# Reading a nanobody interface, one substitution at a time

A leucine set between two prolines marks a loop on our target, a thioredoxin-like fold domain-containing protein from a Candidatus Saccharibacteria bacterium. That loop and the helices around it form the site for a 113-residue nanobody.

Target sequence: MKVIMLYRPDSEFARSSEQFVREFERRTGKAVEKINIDSPRGIELAQLYGVMSHPAFVATSDDGQFQKMWSGHPLPLIDELNAYADNKR

Starting nanobody: QVQLQESGGGLVQPGGSLRLSCAASGTTFPLLYMGWYRQAPGKERELVASIFTDGGAYYAESVEGRFTISRDNVKNTLYLQMNSLKPEDTAMYYCRDYFSTSWGQGTQVTVSS

Structure prediction before any mutation:
Amino acid sequence: MKVIMLYRPDSEFARSSEQFVREFERRTGKAVEKINIDSPRGIELAQLYGVMSHPAFVATSDDGQFQKMWSGHPLPLIDELNAYADNKR
Amino acid sequence: QVQLQESGGGLVQPGGSLRLSCAASGTTFPLLYMGWYRQAPGKERELVASIFTDGGAYYAESVEGRFTISRDNVKNTLYLQMNSLKPEDTAMYYCRDYFSTSWGQGTQVTVSS
């Protein structure tokens, strides 16, 4: 499974969202892919998963099947997110 | 490793105020992202407010305009100022570091006439 974050890099929440991902990755050793929600890929993924608010964290299987989403605030707790991003160890 | 201790709860009448505190120990650096949650009897635990080290804060709609989250990064202490309290605010209130895996004991807030 993997976790992606759909966010807007020039938004007021961008810096805190990037810091959140960095701290998550540091603590768990697991990766979160950051995707600009306004990029062509971001638009496709937001439509595919029904993302209505940013930042959004989406957990998928490795082949892209939807598992879970945390949309908007609050950002997910580490144990919530880590349960879906455990495949690196 | 990081330990959080909540305090400041009590019994208060509707329209009253309380200030909750959460002291963090086990670290000398500010925690990046912290929040207050609450759980009423028979209900799921819910977010009340959250705050980043830079002061950026978010509030649940049910408390916006009445509650204020703040923090002291030197003391590593999180605060929740609760004004215009209502009976539906009655709950056990928990402080949370978003990067820890456990909950503390909480502090009880009871709003009744």
């Amino acid at each position: 499974m993997k976790v992606i974050m759909l966010y807007r890099p020039d938004s007021e929440f961008a810096r805190s969202s990037e810091q959140f991902v960095r701290e998550f990755e540091r603590r768990t050793g697991k990766a979160v892919e950051k995707i600009n929600i306004d990029s062509p890929r971001g638009i496709e993924l937001a439509q595919l998963y029904g993302v209505m608010s940013h930042p959004a964290f989406v957990a998928t299987s490795d082949d892209g099947q939807f598992q879970k989403m945390w949309s908007g605030h609050p950002l997910p707790l580490i144990d919530e997110l880590n349960a879906y991003a455990d495949n690196k160890r | 490793q990081v330990q959080l201790q909540e305090s400041g709860g009590g019994l208060v009448q509707p329209g009253g105020s309380l200030r909750l505190s959460c002291a963090a120990s086990g670290t000398t650096f500010p925690l990046l992202y912290m929040g207050w949650y609450r759980q009423a009897p028979g209900k799921e635990r819910e977010l009340v407010a959250s705050i980043f080290t830079d002061g950026g804060a978010y509030y649940a709609e049910s408390v916006e305009g009445r509650f204020t989250i703040s923090r002291d990064n030197v003391k590593n202490t999180l605060y929740l100022q609760m004004n215009s309290l209502k009976p539906e605010d009655t709950a056990m209130y928990y402080c949370r570091d978003y990067f820890s895996t456990s909950w503390g004991q909480g502090t009880q807030v009871t709003v009744s006439s």

Every structure and binding effect here is a computed prediction, and any could be mistaken. Numbering runs sequentially along each chain, without an antibody scheme.

At the start, the binder's CDR1 places L32 against target Q19 and E23, and Y33 against target F20 and L75, the leucine between the prolines. In CDR2, F52 meets target S16 and L75, and Y58 meets target H73. Framework L47 covers target P74. In CDR3, R96 and Y98 lie along target L77, while F99 rests among target F20, E23, F24, R27 and I78.

Each substitution is in the binder, and each variant is compared with the running best, initially this starting design.

## 1. G56L

What does G56L do in CDR2? The predicted effect is positive. Glycine has no lasting contact with the target, whereas leucine reaches target E12 and F13, and binder Y98 also picks up target L75. Covering the aromatic ring of F13 with a nonpolar side chain plausibly explains the gain. L56 joins the running best.

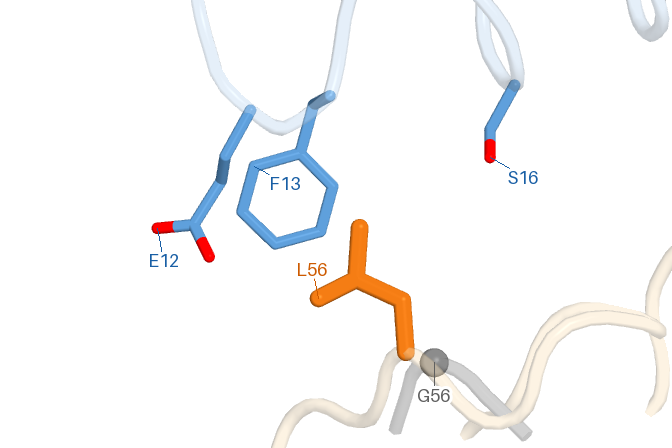
G56L beside target E12, F13 and S16, with the old side chain gray, the new one orange and target residues blue, as in all close-ups. The close-ups each come from a single predicted structure, whose polar contacts are dashed; the text counts only contacts that most of the models share.

## 2. T53V

How does T53V, also in CDR2, fare? Predicted binding is improved. Neither residue holds a contact with the target, so the interface offers no direct explanation. Replacing a hydroxyl with a methyl group may help the loop settle against the nanobody itself. V53 is carried forward.

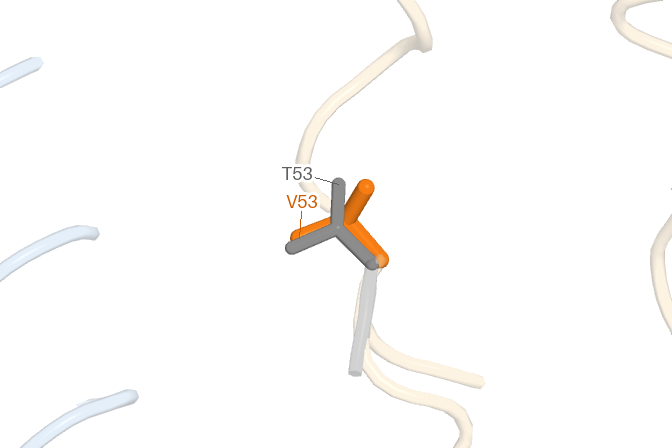
T53V, with no target residue near enough to draw.

## 3. T101R

What follows from placing a positive charge in CDR3 with T101R? The substitution is predicted to be damaging. Threonine only grazes target I78 and D79, while arginine lies against D79 and forms a salt bridge with it. Binder R96 already pairs with that aspartate, so a second arginine may add crowding and repulsion. T101 stays.

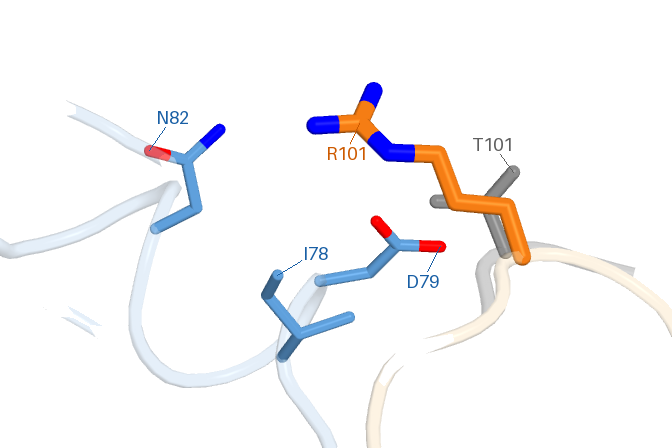
T101R near target I78, D79 and N82.

## 4. L32F+L56G

Suppose CDR1 gains a ring and CDR2 regains its glycine, in L32F+L56G? Predicted binding is greatly reduced. Before the change, binder L32 lies against target Q19 and E23, and L56 against target F13. Afterward, no binding arrangement can be modelled reliably. Added bulk, lost coverage or both could be responsible, and both leucines are retained.

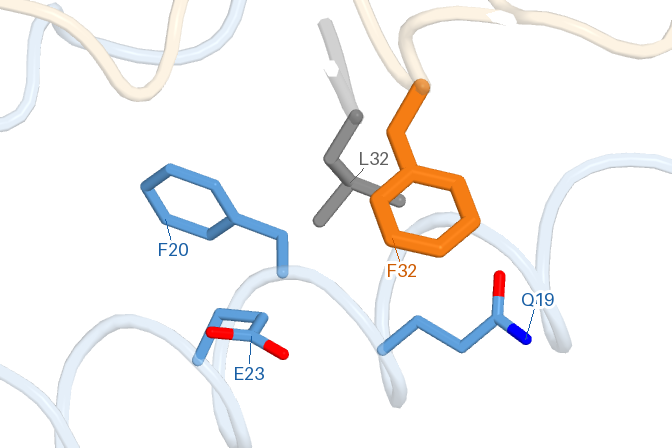
The L32F substitution beside target Q19, F20 and E23.

## 5. V53I+R96K

What comes of V53I+R96K, a pair of conservative changes in CDR2 and CDR3? The predicted effect is positive. I53, like valine, stays off the target. K96 keeps arginine's contact with target L77 but loses the salt bridge to D79, and binder F52 gains target F13.

The salt bridge therefore seems dispensable, although we cannot say which substitution supplies the benefit. Both enter the running best.

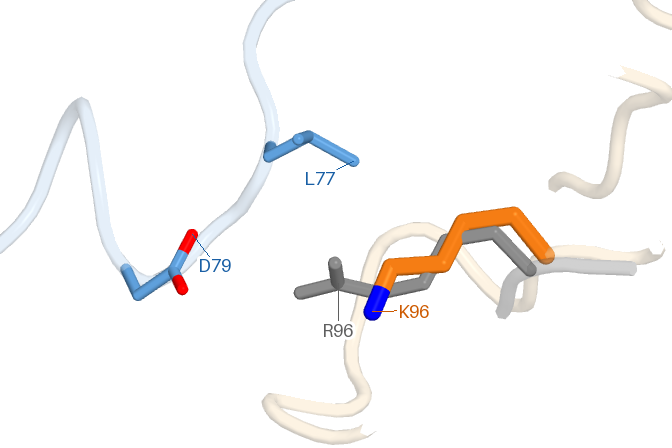
The R96K substitution beside target L77 and D79.

## 6. Y33L+F52N

How does the design respond when Y33L+F52N replaces rings in CDR1 and CDR2? Predicted binding is reduced. L33 still meets target F20 and L75, but lacks tyrosine's hydrogen bond to the L75 backbone. Where F52 covers target F13, S16 and L75, asparagine merely brushes S16 and Q19.

Elsewhere, binder Y37 gains target L77, Y98 trades target P74 for P76, and L56 loses target E12. A small polar amide seems a poor cover for this largely nonpolar patch, but the two effects are entangled. The pair is dropped.

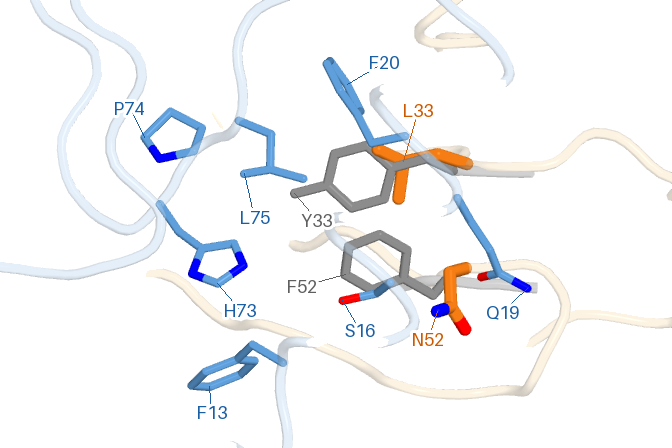
Y33L+F52N among target F13, S16, Q19, F20, H73, P74 and L75.

## 7. Y58E

What happens when Y58E puts an acid in CDR2? It is predicted to be damaging. Glutamate keeps tyrosine's contact with target H73 and adds F13, while binder F52 loses F13. A charged group is probably a poorer neighbor for these rings than another ring is. Y58 remains.

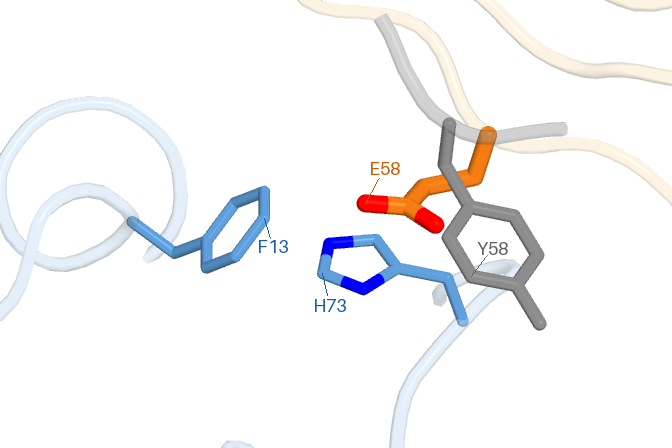
Y58E next to target F13 and H73.

## 8. M34L

Does M34L in CDR1 make a difference? Predicted binding is essentially unchanged. Neither side chain engages the target, and both are nonpolar and similar in size. Binder F52 loses target F13 and L56 loses target E12, with no clear net cost. The running best keeps M34.

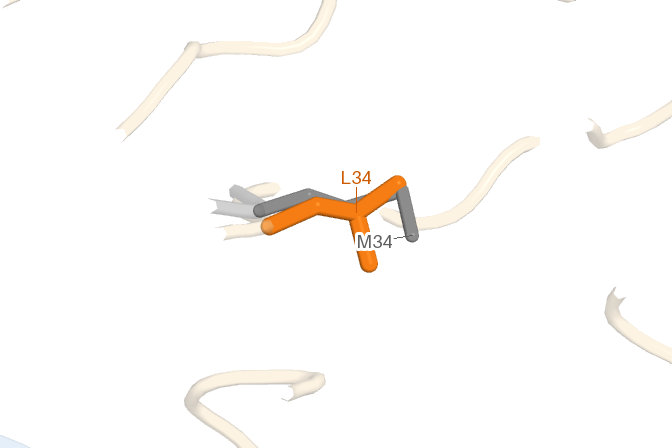
M34L, with no target residue within drawing range.

## 9. L56H+Y98M

What about L56H+Y98M, spanning CDR2 and CDR3? The predicted effect is strongly negative. In the running best, L56 covers target E12 and F13, while Y98 lies along target P74, L75 and L77 and shares a backbone hydrogen bond with I78.

The variant yields no trustworthy model of the complex. A more polar residue at 56 or the missing ring at 98 could be the cause, and neither is kept.

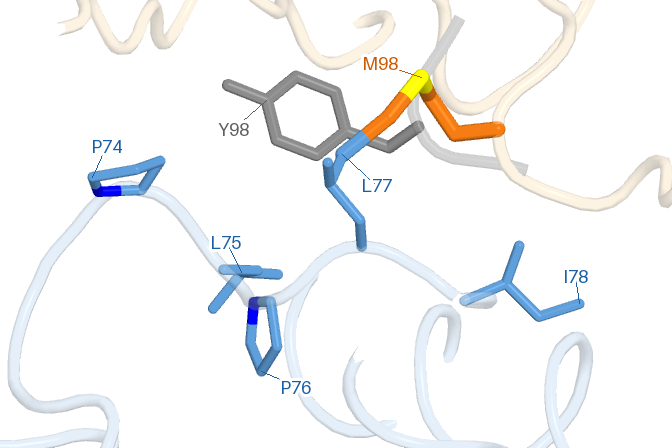
The Y98M substitution along target P74, L75, P76, L77 and I78.

## 10. Y33L+Y98W

What if one side chain shrinks and another grows, as in Y33L+Y98W? The combination is predicted to be advantageous. L33 retains target F20 and L75 but gives up the hydrogen bond to the L75 backbone, and W98 now makes such a bond.

Tryptophan also trades target P74 for F20, while keeping L75, L77 and the backbone bond with I78. Binder T101 gains target D79. Leucine may make room for the larger indole, whose NH can take over as hydrogen-bond donor. Both substitutions join the running best.

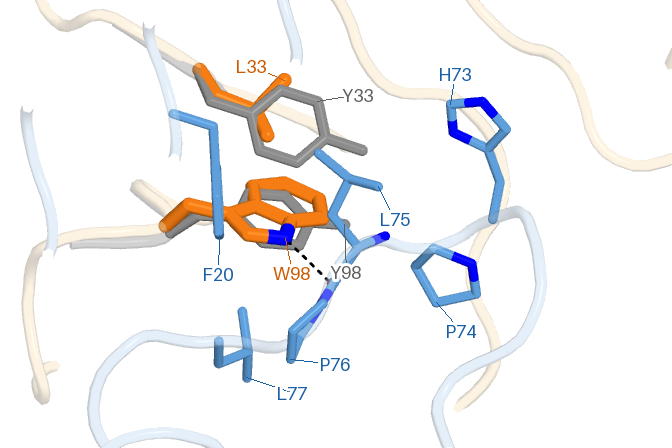
Y33L+Y98W beside target F20, H73, P74, L75, P76 and L77.

## 11. L32I

Does the branching of a CDR1 side chain matter in L32I? The change is predicted to be tolerated, with no clear gain. Isoleucine meets target Q19 and E23 just as leucine does. Binder F29 gains a contact with target R27, the P30 backbone hydrogen-bonds to R27, and D54 hydrogen-bonds to target S16. Extra contacts evidently need not improve a prediction, and L32 stays.

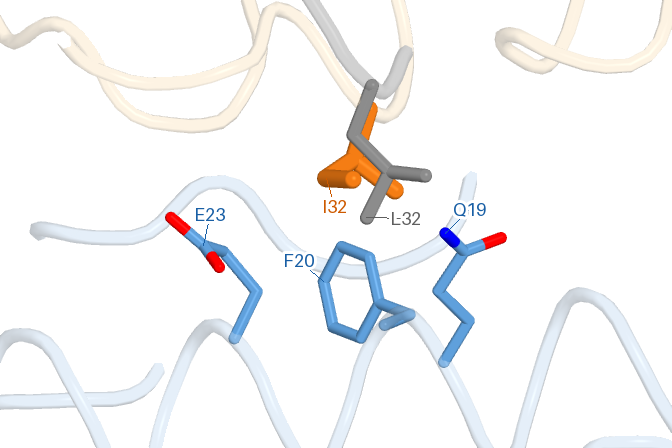
L32I beside target Q19, F20 and E23.

## 12. M34L

How does M34L fare now that L33 and W98 are in place? This time predicted binding is reduced. Position 34 still lies away from the target, but binder T101 loses target D79. The contacts explain little, though the changed neighbors may make internal fit more sensitive. M34 is retained.

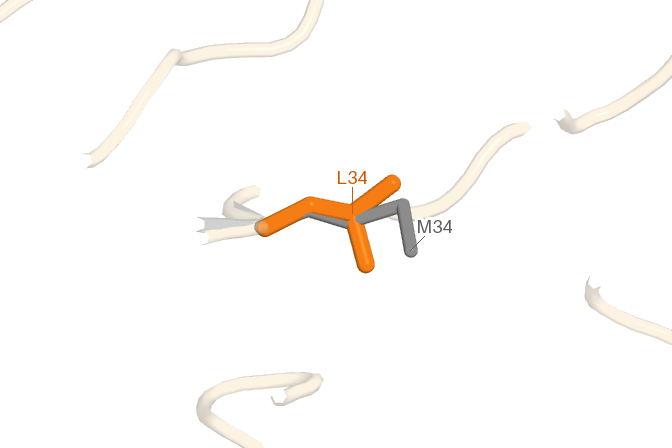
M34L, again with no target residue close enough to show.

## 13. D54T

What does removing a CDR2 charge with D54T do? The predicted effect is strongly negative. Both residues only skim target S16, and the one contact lost is between binder T101 and target D79. That hardly accounts for so large a drop. Aspartate may support the shape of the loop, and it stays.

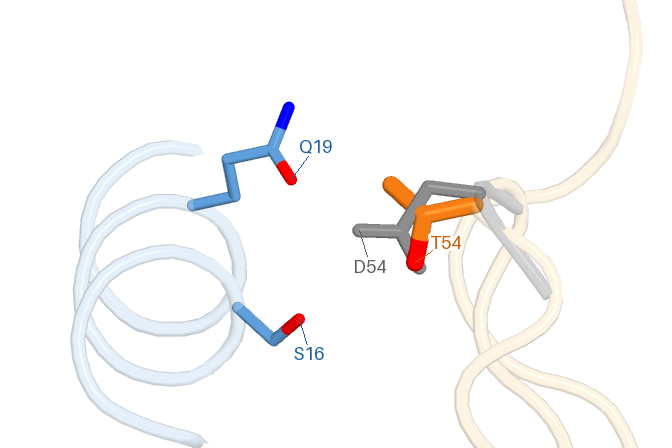
D54T near target S16 and Q19.

## 14. D54Y+L56F

How do two new CDR2 rings perform in D54Y+L56F? They are predicted to be severely damaging. Y54 goes beyond aspartate's light touch on target S16 to contact R15 and Q19, hydrogen-bonding to Q19. F56 keeps target F13 but exchanges E12 for H73.

Binder Y37 gains target L77 and Y58 gains P74, yet F52 loses target F13, and W98 no longer rests against F20 or L75. The added bulk may pull the binder off its central patch. Neither substitution is adopted.

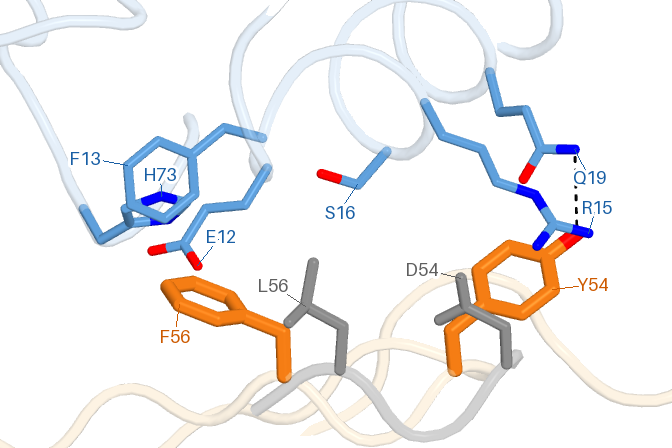
D54Y+L56F among target E12, F13, R15, S16, Q19 and H73.

## 15. L32K

What results from giving CDR1 a positive charge with L32K? Predicted binding is sharply reduced. Leucine lies against target Q19 and E23, so lysine might seem a natural partner for the glutamate, but no dependable bound structure emerges. Since isoleucine is tolerated, the position probably favors a compact nonpolar side chain. L32 remains.

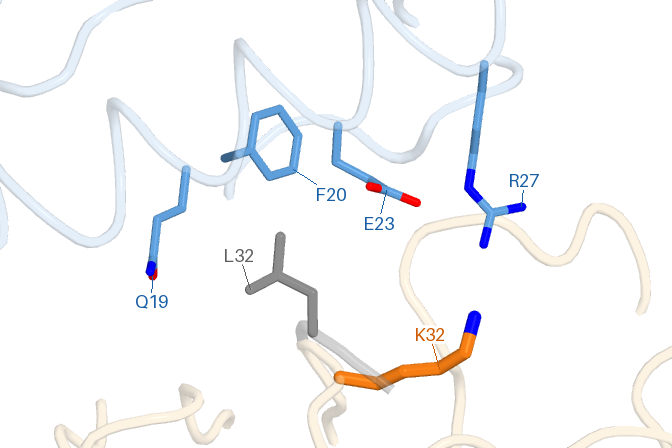
L32K, laid onto the earlier design's pose, beside target Q19, F20, E23 and R27.

## 16. W98Y

What if W98Y restores tyrosine in CDR3 while L33 stays? The predicted effect is negative. Tyrosine keeps target L77 and the backbone bond with I78, and adds P76. However, it loses F20, L75 and the hydrogen bond to the L75 backbone, while binder F52 loses target F13.

This variant isolates the value of tryptophan alongside L33, which probably lies in its broader ring and its donor NH. W98 is kept.

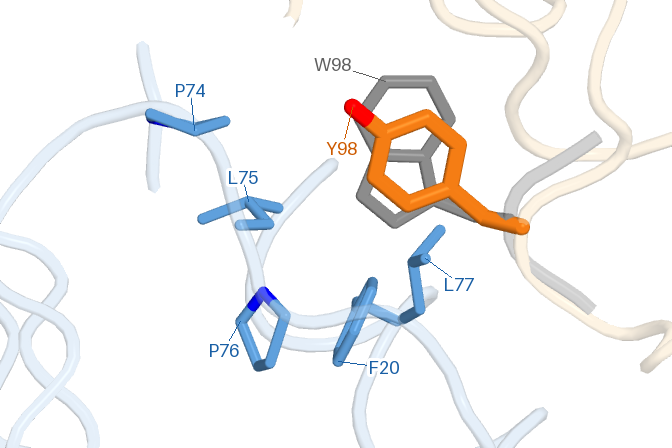
W98Y beside target F20, P74, L75, P76 and L77.

## 17. L56G

What does L56G do on its own in CDR2? Predicted binding is reduced. Leucine's contacts with target E12 and F13 disappear, and binder F52 also loses F13. This mirrors the first variant and suggests that L56 and F52 cover that ring together. L56 stays.

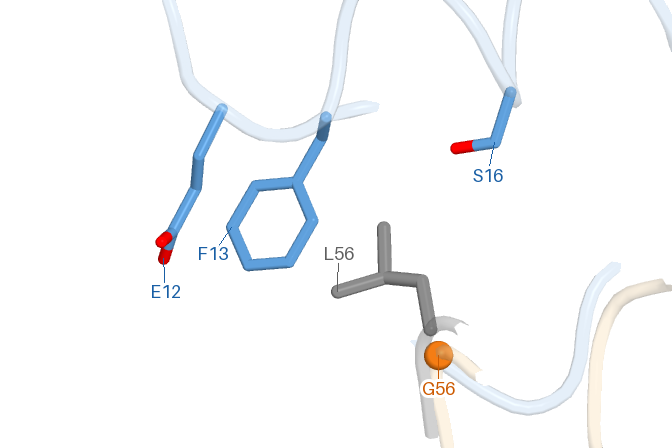
L56G near target E12, F13 and S16.

## 18. D54Y+Y58W

How does CDR2 respond to the larger side chains of D54Y+Y58W? The pair is predicted to be highly damaging. In place of aspartate's glancing contact with target S16, Y54 lies against R15 and hydrogen-bonds to R15 and Q19. W58 keeps target H73 and adds P74.

Meanwhile, binder W98 loses its side-chain contact with target L75, and T101 loses D79. Every variant lacking D54 fares much worse, which casts suspicion on that change, but W58 is never tested alone. Both are discarded.

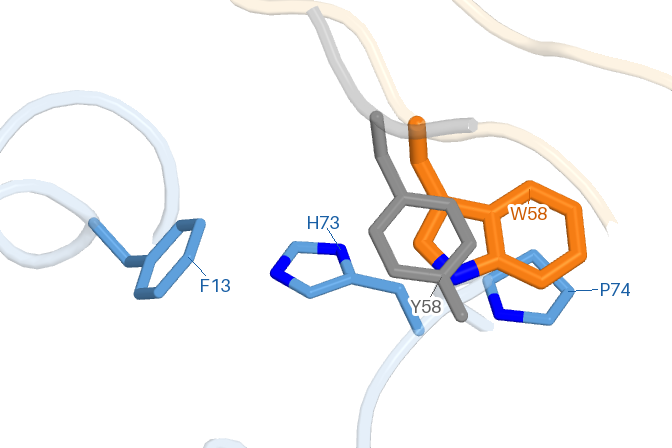
The Y58W substitution beside target F13, H73 and P74.

## 19. Y58K

What does a basic residue do in CDR2, with Y58K? The predicted effect is strongly negative. Tyrosine lies against target H73, whereas the lysine variant cannot be placed on the target with any certainty. With glutamate also unfavorable, this position seems to prefer a neutral ring to either charge. Y58 stays.

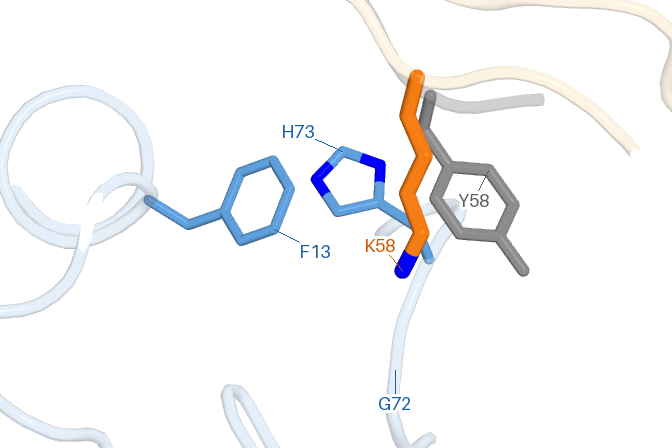
Y58K near target F13, G72 and H73.

## What the predictions favor

The overall best design comes from variant 10 and carries Y33L+T53I+G56L+R96K+Y98W. Its predicted binding is greatly improved over the start, and its interface is modelled with confidence.

Final nanobody: QVQLQESGGGLVQPGGSLRLSCAASGTTFPLLLMGWYRQAPGKERELVASIFIDGLAYYAESVEGRFTISRDNVKNTLYLQMNSLKPEDTAMYYCKDWFSTSWGQGTQVTVSS

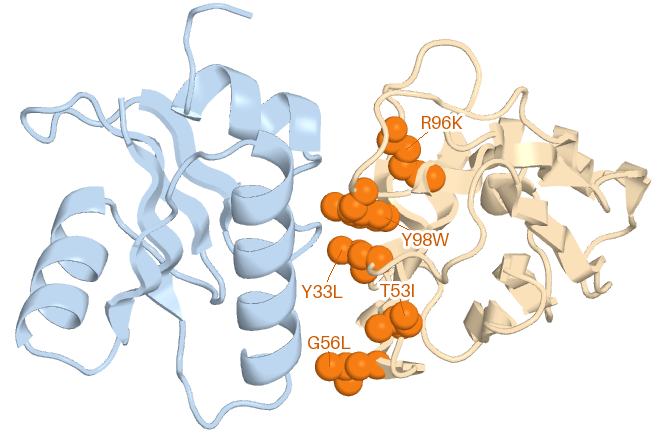
The whole final complex, with the target pale blue, the binder pale orange and side chains that differ from the start as orange spheres.

The predictions favor nonpolar coverage of target F20, L75 and L77. Binder W98 spans this patch and hydrogen-bonds to the backbones of target L75 and I78, with L33 beside it and K96 against L77. Binder F99, among target F20, E23, F24, R27 and I78, and L47, on P74, also carry the interface, though neither is varied.

Around that center, the favored choices are F52 and L56 over target F13, Y58 against target H73, and leucine or isoleucine at 32 against target Q19 and E23. Binder M34, I53 and D54 are worth keeping despite little or no direct contact.

The changes to avoid are lysine at 32, either charge at 58, arginine at 101, glycine at 56 and replacement of D54. On this target, new salt bridges and peripheral hydrogen bonds are no guarantee of better predicted binding, especially when the nonpolar center loses contact.